# Side-chain substitutions in a minibinder against Syd

A methionine projects from a helix of the SecY interacting protein Syd, from Alteromonadaceae, into the site examined here. Around it lie helical leucines and a lysine, hydrophobic strand residues, and loops bearing charged side chains. The binder is a 74-residue minibinder that meets this surface with its strands and loops.

Target sequence: MSVQIDDALKQFFTLKQDNQQWVEYDCEWTSPCVNKVDEAQGLCSWQPIQREQSVNLDNINQALSLELHPDVVAFYCSFFAPTLDAEFAGNQLNLIQAWNAQDFTILQENIIGHLLMKQKLKQAPTVFIAATDDDQYIISVDNQTGAVMLEMVGRNPQRQLADSLASFILQLS

Starting binder sequence: LNGVEVMTKEEAREFLQELIDNAKDSLIAVFTLNQGKARKDLLILVVEDDNGNQSVYKFVFDNRSPFAKVRKVR

In silico complex, binder last:
Amino acid sequence: MSVQIDDALKQFFTLKQDNQQWVEYDCEWTSPCVNKVDEAQGLCSWQPIQREQSVNLDNINQALSLELHPDVVAFYCSFFAPTLDAEFAGNQLNLIQAWNAQDFTILQENIIGHLLMKQKLKQAPTVFIAATDDDQYIISVDNQTGAVMLEMVGRNPQRQLADSLASFILQLS
Amino acid sequence: LNGVEVMTKEEAREFLQELIDNAKDSLIAVFTLNQGKARKDLLILVVEDDNGNQSVYKFVFDNRSPFAKVRKVR
């Protein structure tokens, strides 16, 4: 378990809570994260919910005969939390987290699909962690090195943004 | 120009299905953002024809919009 990822995420969540960043609320897709609901605006305040240490992504490893980078496992398995707006070096992004248990199931299916796509295209394995404001780009983790990369959808990553996921998260504002 | 086509979500789903039906092989990867009514899906379709030629399409389905965006990436 990467304590560095947990601590980086806690710092990021505290930053976003201190800035009073509310998120979209849908009563048909609620979460243990929901705190206060503003029904008139369709928004809610939220809190991160620490998950059980037994939560893992071993099914992905088995399905694809690979080992997910431990930072990726910690990133997606440590908390329930909303997807949050952030900036890295002045560029807008949305940092992905699982909102609830059903969302975590969807996330696992999406990670499998992404990795299968990389294999089909004969590209190095990566795992997405964020979207950008440009639909052509995502932010991903190189599964072999743990480096955070700017990746054009359907291509190999173009540029390294950070040496590690923890370092990347700590640079978010 | 980036080659993005804007269409209704029904037209996008029909186009997606047509691409799948005409391909020898296909694979879908989805990248999901946000939750509930704000959910946005980036769907990547890889199709392969009988000659082994691959094409890659990106579909954006945004719950906040009545339209989808479609782009051939490759």

All structures and binding effects described here are predicted by computation rather than measured in a laboratory.

In the starting design, that methionine, target M117, touches binder L27, A29 and I44. Binder F31 and L33 rest on hydrophobic target residues, while binder D25 and E48 form salt bridges with target K120. Each step is made on the current lead, the best design so far, and compared with it.

## 1. I44M

I44M, in binder strand 3, is predicted to diminish binding sharply. The isoleucine sits against target M117 and V153, whereas the methionine variant cannot be placed reliably on the target. A longer, more flexible chain may fit poorly where a compact, branched one sat, although there are no dependable contacts to confirm this. I44 is retained.

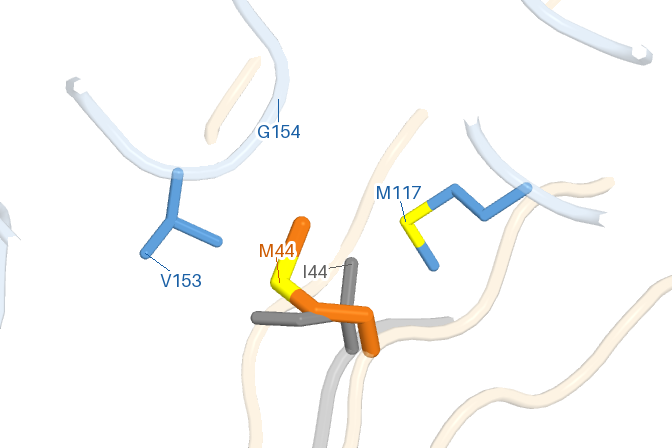
I44M beside target M117, V153 and G154, with the old side chain in gray, the new one in orange and target residues in blue. In every panel, a dashed line is a polar contact in that particular model; the discussion ignores those that don't recur across predictions.

## 2. R39E and E48A

Predicted affinity decreases when the loop substitution R39E is combined with E48A in strand 3. Binder R39 only grazes target I106, but E39 lies against target E24, bringing two negative charges together. A48 gives up the salt bridge to target K120, and the binder adopts a different pose. Repulsion, the lost charge pair or both could be responsible, and neither substitution is kept.

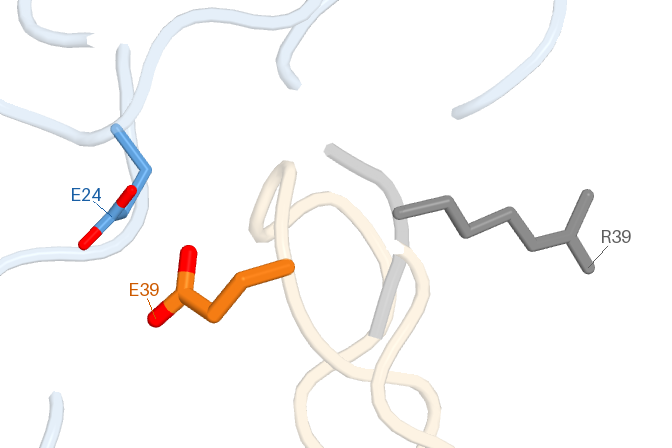
R39E near target E24, with the old binder superimposed on the new pose.

## 3. Q35F and K69L

Together, Q35F in a loop and K69L in strand 5 are predicted to be deleterious. Binder Q35 rests on target W99, whereas F35 merely brushes target T83. L69 loses the lysine's faint contact with target D135, and the binder sits differently. Neither hydrophobic replacement appears to find a surface to bury against, though their effects cannot be separated. The starting design remains the current lead.

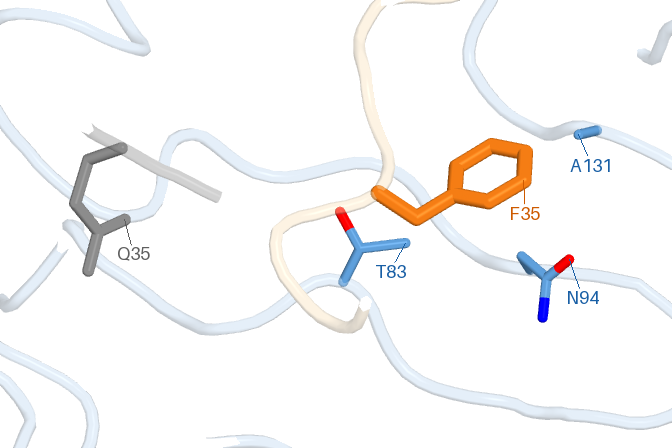
Q35F with target T83, N94 and A131, the old binder overlaid on the new pose.

## 4. L33I and R71Q

L33I in strand 2, paired with R71Q in strand 5, is predicted to boost binding greatly. Binder position 33 keeps its contact with target A131 and exchanges target I96 for N94. Q71 touches target Q136 more lightly than the arginine does, and binder K69 gains a salt bridge to target D135. The β-branched isoleucine may suit the strand, and removing the arginine may help K69 settle, but neither change is tested alone. Both are carried forward.

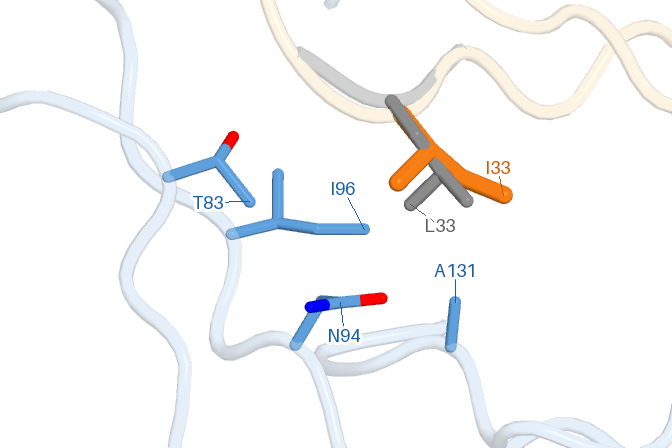
L33I among target T83, N94, I96 and A131.

## 5. K58L

With K58L in strand 4, predicted affinity increases substantially. The lysine lies against target D135 and hydrogen-bonds to its backbone. Leucine gives up that bond but contacts both D135 and Q136 of the target. Elsewhere, binder L42 reaches target D135, binder V46 meets target M117, and binder Q71 hydrogen-bonds to target Q136.

Leucine is less costly to remove from water than lysine, which plausibly lets the sheet lie closer, even beside an acidic residue. This variant becomes the current lead.

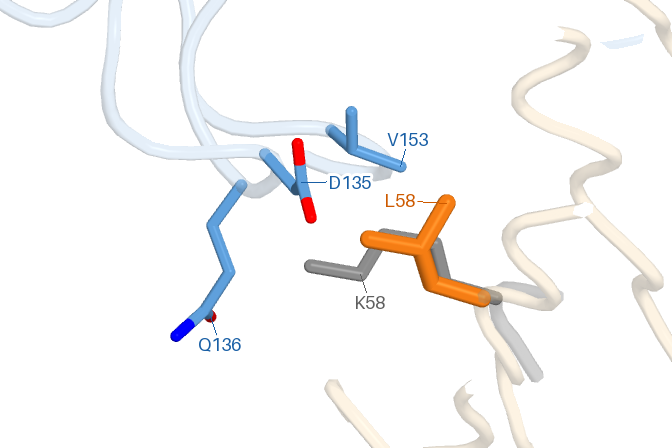
K58L alongside target D135, Q136 and V153.

## 6. V73I

V73I, in strand 5, is predicted to be neutral. Both side chains touch target Q136. The isoleucine also reaches target V153, but the backbone hydrogen bond to target R155 disappears. The gain and loss may offset each other, and V73 stays.

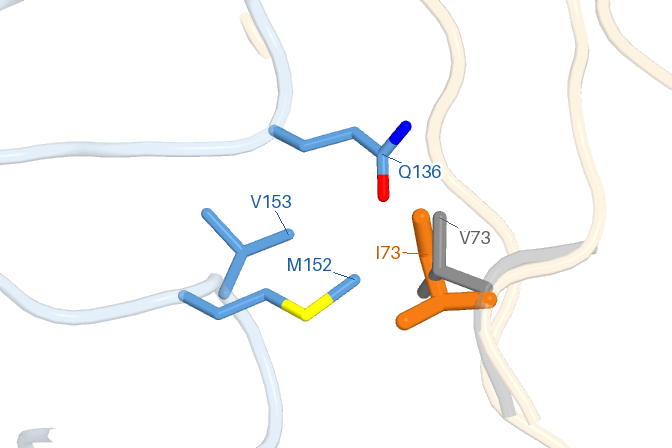
V73I next to target Q136, M152 and V153.

## 7. A38S

The loop substitution A38S leaves predicted affinity about the same. Alanine simply rests against target E24, while serine hydrogen-bonds to it through both backbone and side chain. Binder R64 meanwhile loses its salt bridge to the same glutamate, so one polar interaction seems to replace another. The current lead keeps A38.

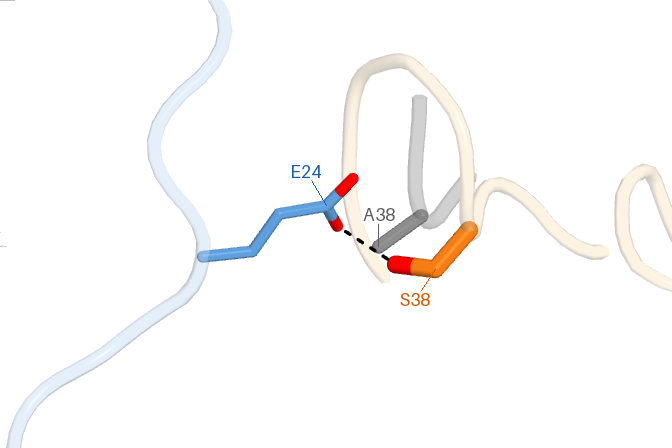
A38S beside target E24.

## 8. T32W and Q71Y

The combination of T32W in strand 2 and Q71Y in strand 5 is predicted to diminish binding. W32 trades the threonine's hydrogen bond to target N110 for contact with target I106. Y71 lies against target D135 and Q136, and its hydrogen bond goes to the former rather than the latter.

Binder A29 gains contact with target G113, but binder F31, K37 and L42 lose interactions with target A130, D26 and D135, respectively. One or both bulky rings may disturb the surrounding fit. Neither is adopted.

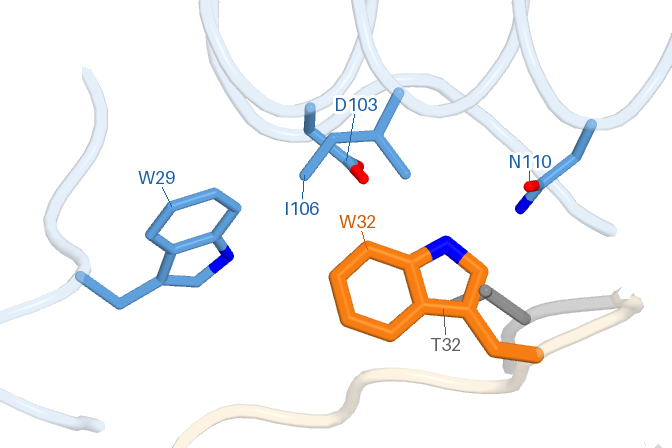
T32W with target W29, D103, I106 and N110.

## 9. Q35V

Q35V has little effect on predicted affinity. In the current lead, this loop glutamine touches target W29 and W99, whereas valine meets target T83. Binder strand 2 gains interactions with target I106, N110 and G113, while binder K37, A38 and V46 lose theirs with target D26, E24 and M117, respectively. Contact appears to be redistributed without net benefit, so Q35 is retained.

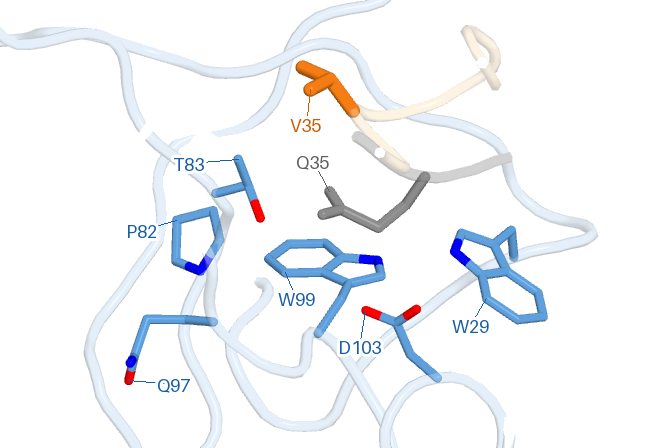
Q35V amid target W29, P82, T83 and W99.

## 10. F31I

F31I, in strand 2, is predicted to be beneficial. The phenylalanine contacts target I96, F128, A130, A131 and I138, of which isoleucine keeps only F128 and I138. The contacts alone therefore do not explain the improvement. A smaller, β-branched residue may fit this hydrophobic patch with less strain. I31 joins the current lead.

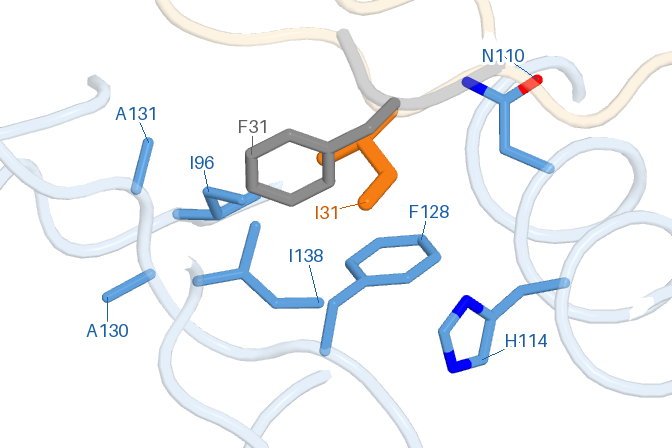
F31I surrounded by target residues including I96, F128, A130, A131 and I138.

## 11. V60Y

Predicted affinity is essentially unchanged by V60Y in strand 4. Tyrosine lies against target D135, as valine does, while binder K40 loses its salt bridge to that aspartate and binder L42 loses contact with it. The ring finds no new partner, and it is unclear why these losses cost so little. V60 remains.

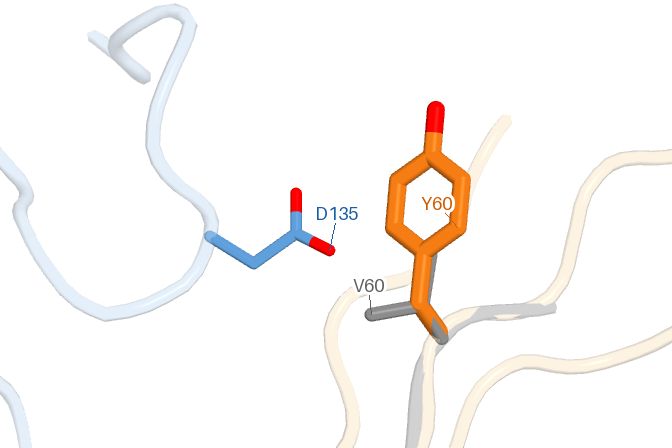
V60Y next to target D135.

## 12. V30T and Q54L

V30T in strand 2 and Q54L in strand 4 are jointly predicted to be neutral. T30 preserves the backbone hydrogen bond to target N110 but not the valine's packing. L54 replaces a hydrogen bond to the backbone of target K120 with nonpolar contact to target K120 and L121.

Binder A29 and T32 gain interactions along the target helix, while binder I33 and N34 release target N94 and T83, respectively. These exchanges may balance out, and the pair is not kept.

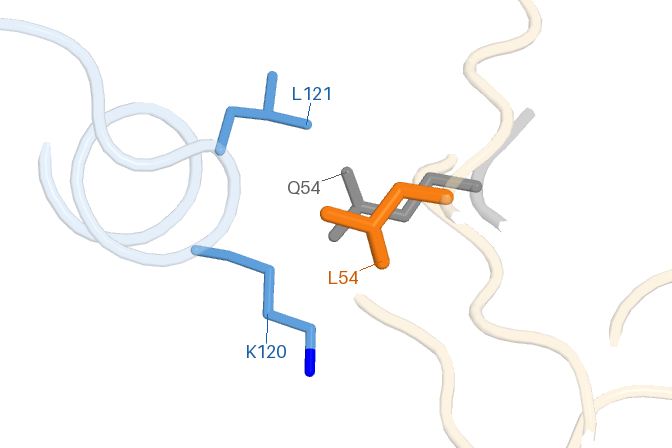
Q54L beside target K120 and L121.

## 13. R74Q

R74Q, at the binder's C-terminus in strand 5, makes little difference to predicted binding. The arginine hydrogen-bonds to the backbone of target G154 but also lies against the like-charged target R155. Glutamine only skims these residues. Relief of repulsion may compensate for the lost interactions, and R74 stays.

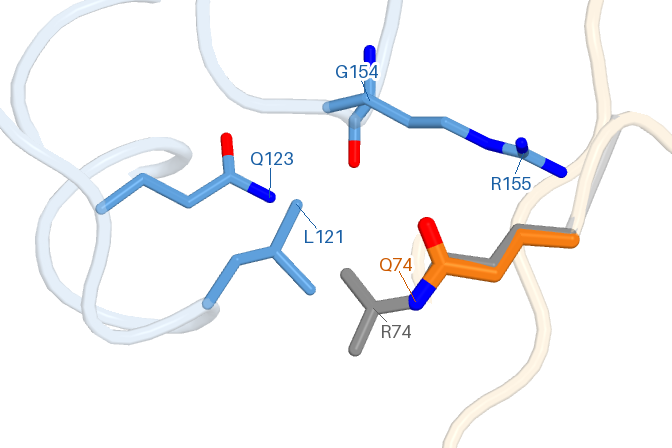
R74Q near target L121, Q123, G154 and R155.

## 14. A38S

A38S, now made on the lead carrying I31, is predicted to be neutral. Here the loop serine rests against target E24 much as alanine does, without the hydrogen bonds seen in step 7. The hydroxyl offers no evident advantage in either background, so alanine is retained.

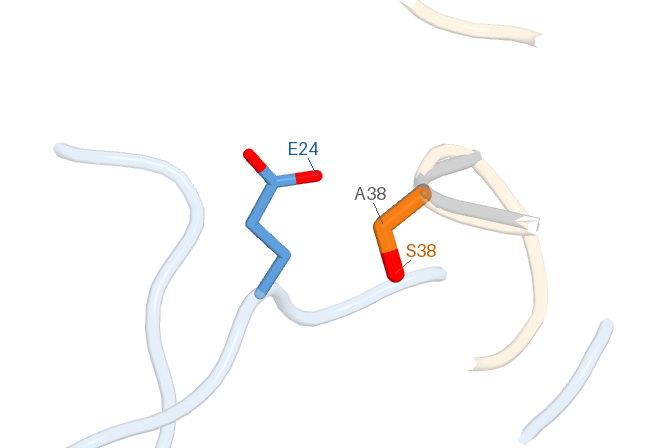
A38S with target E24.

## 15. I33V

With I33V in strand 2, predicted affinity holds roughly steady. Valine keeps the contacts with target N94 and A131 but loses target I96, which isoleucine reaches in the current lead. That contact seems dispensable, perhaps because both residues share a β-branched shape. I33 is kept.

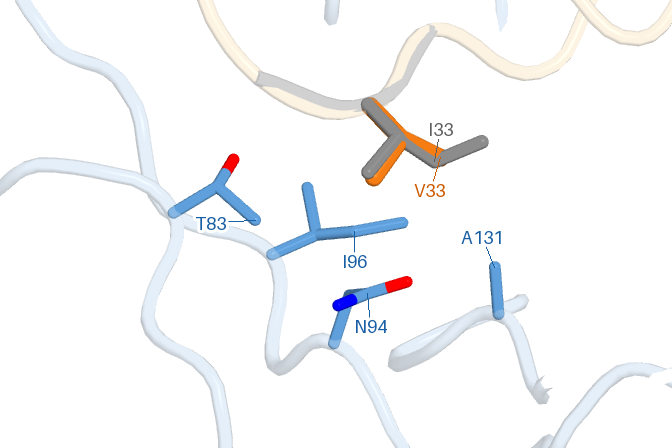
I33V among target T83, N94, I96 and A131.

## 16. N53E and R74L

N53E in strand 4, together with R74L in strand 5, is predicted to leave binding about level. Binder position 53 makes no lasting target contact in either form. L74 sheds both the hydrogen bond to target G154 and the repulsion with target R155, while binder L27 gains contact with target K120. As in step 13, the terminal side chain appears to matter little. Neither substitution is carried forward.

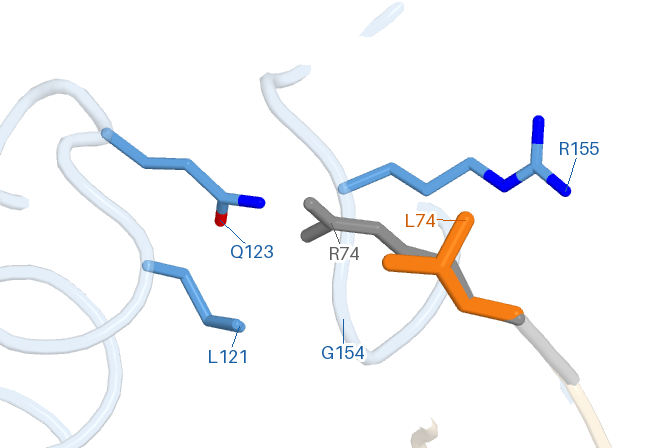
R74L near target L121, Q123, G154 and R155.

## The best design and what the site favors

The best design overall is the variant from step 10, which carries F31I, L33I, K58L and R71Q. Its predicted affinity is far higher than that of the starting design, and its interface is modelled with confidence.

Final binder sequence: LNGVEVMTKEEAREFLQELIDNAKDSLIAVITINQGKARKDLLILVVEDDNGNQSVYLFVFDNRSPFAKVQKVR

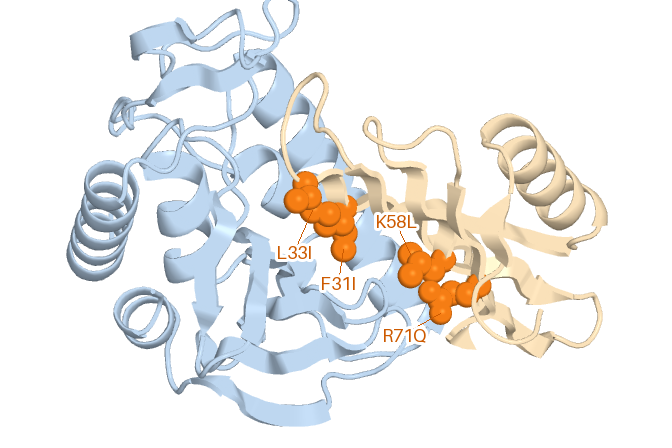
The whole final complex, with the target in pale blue, the binder in pale orange and side chains that differ from the start as orange spheres.

The predictions favor compact aliphatic side chains across the binder's sheet. Isoleucine suits position 31, against target F128 and I138, and position 44, against target M117 and V153. Isoleucine or valine serves at 33, and leucine is strongly preferred to lysine at 58, beside target D135 and Q136.

Polar contacts frame this core in the favored model. Binder T32 and Q71 hydrogen-bond to target N110 and Q136, respectively. Binder D25 and E48 pair with target K120, and binder K40 and K69 with target D135. Binder positions 38, 60, 73 and 74 tolerate the alternatives tried without benefit.

The predictions most clearly disfavor methionine at binder position 44. On the evidence of paired substitutions only, they also argue against an acid near target E24 combined with loss of binder E48, phenylalanine at 35 with leucine at 69, and large aromatic rings at 32 and 71.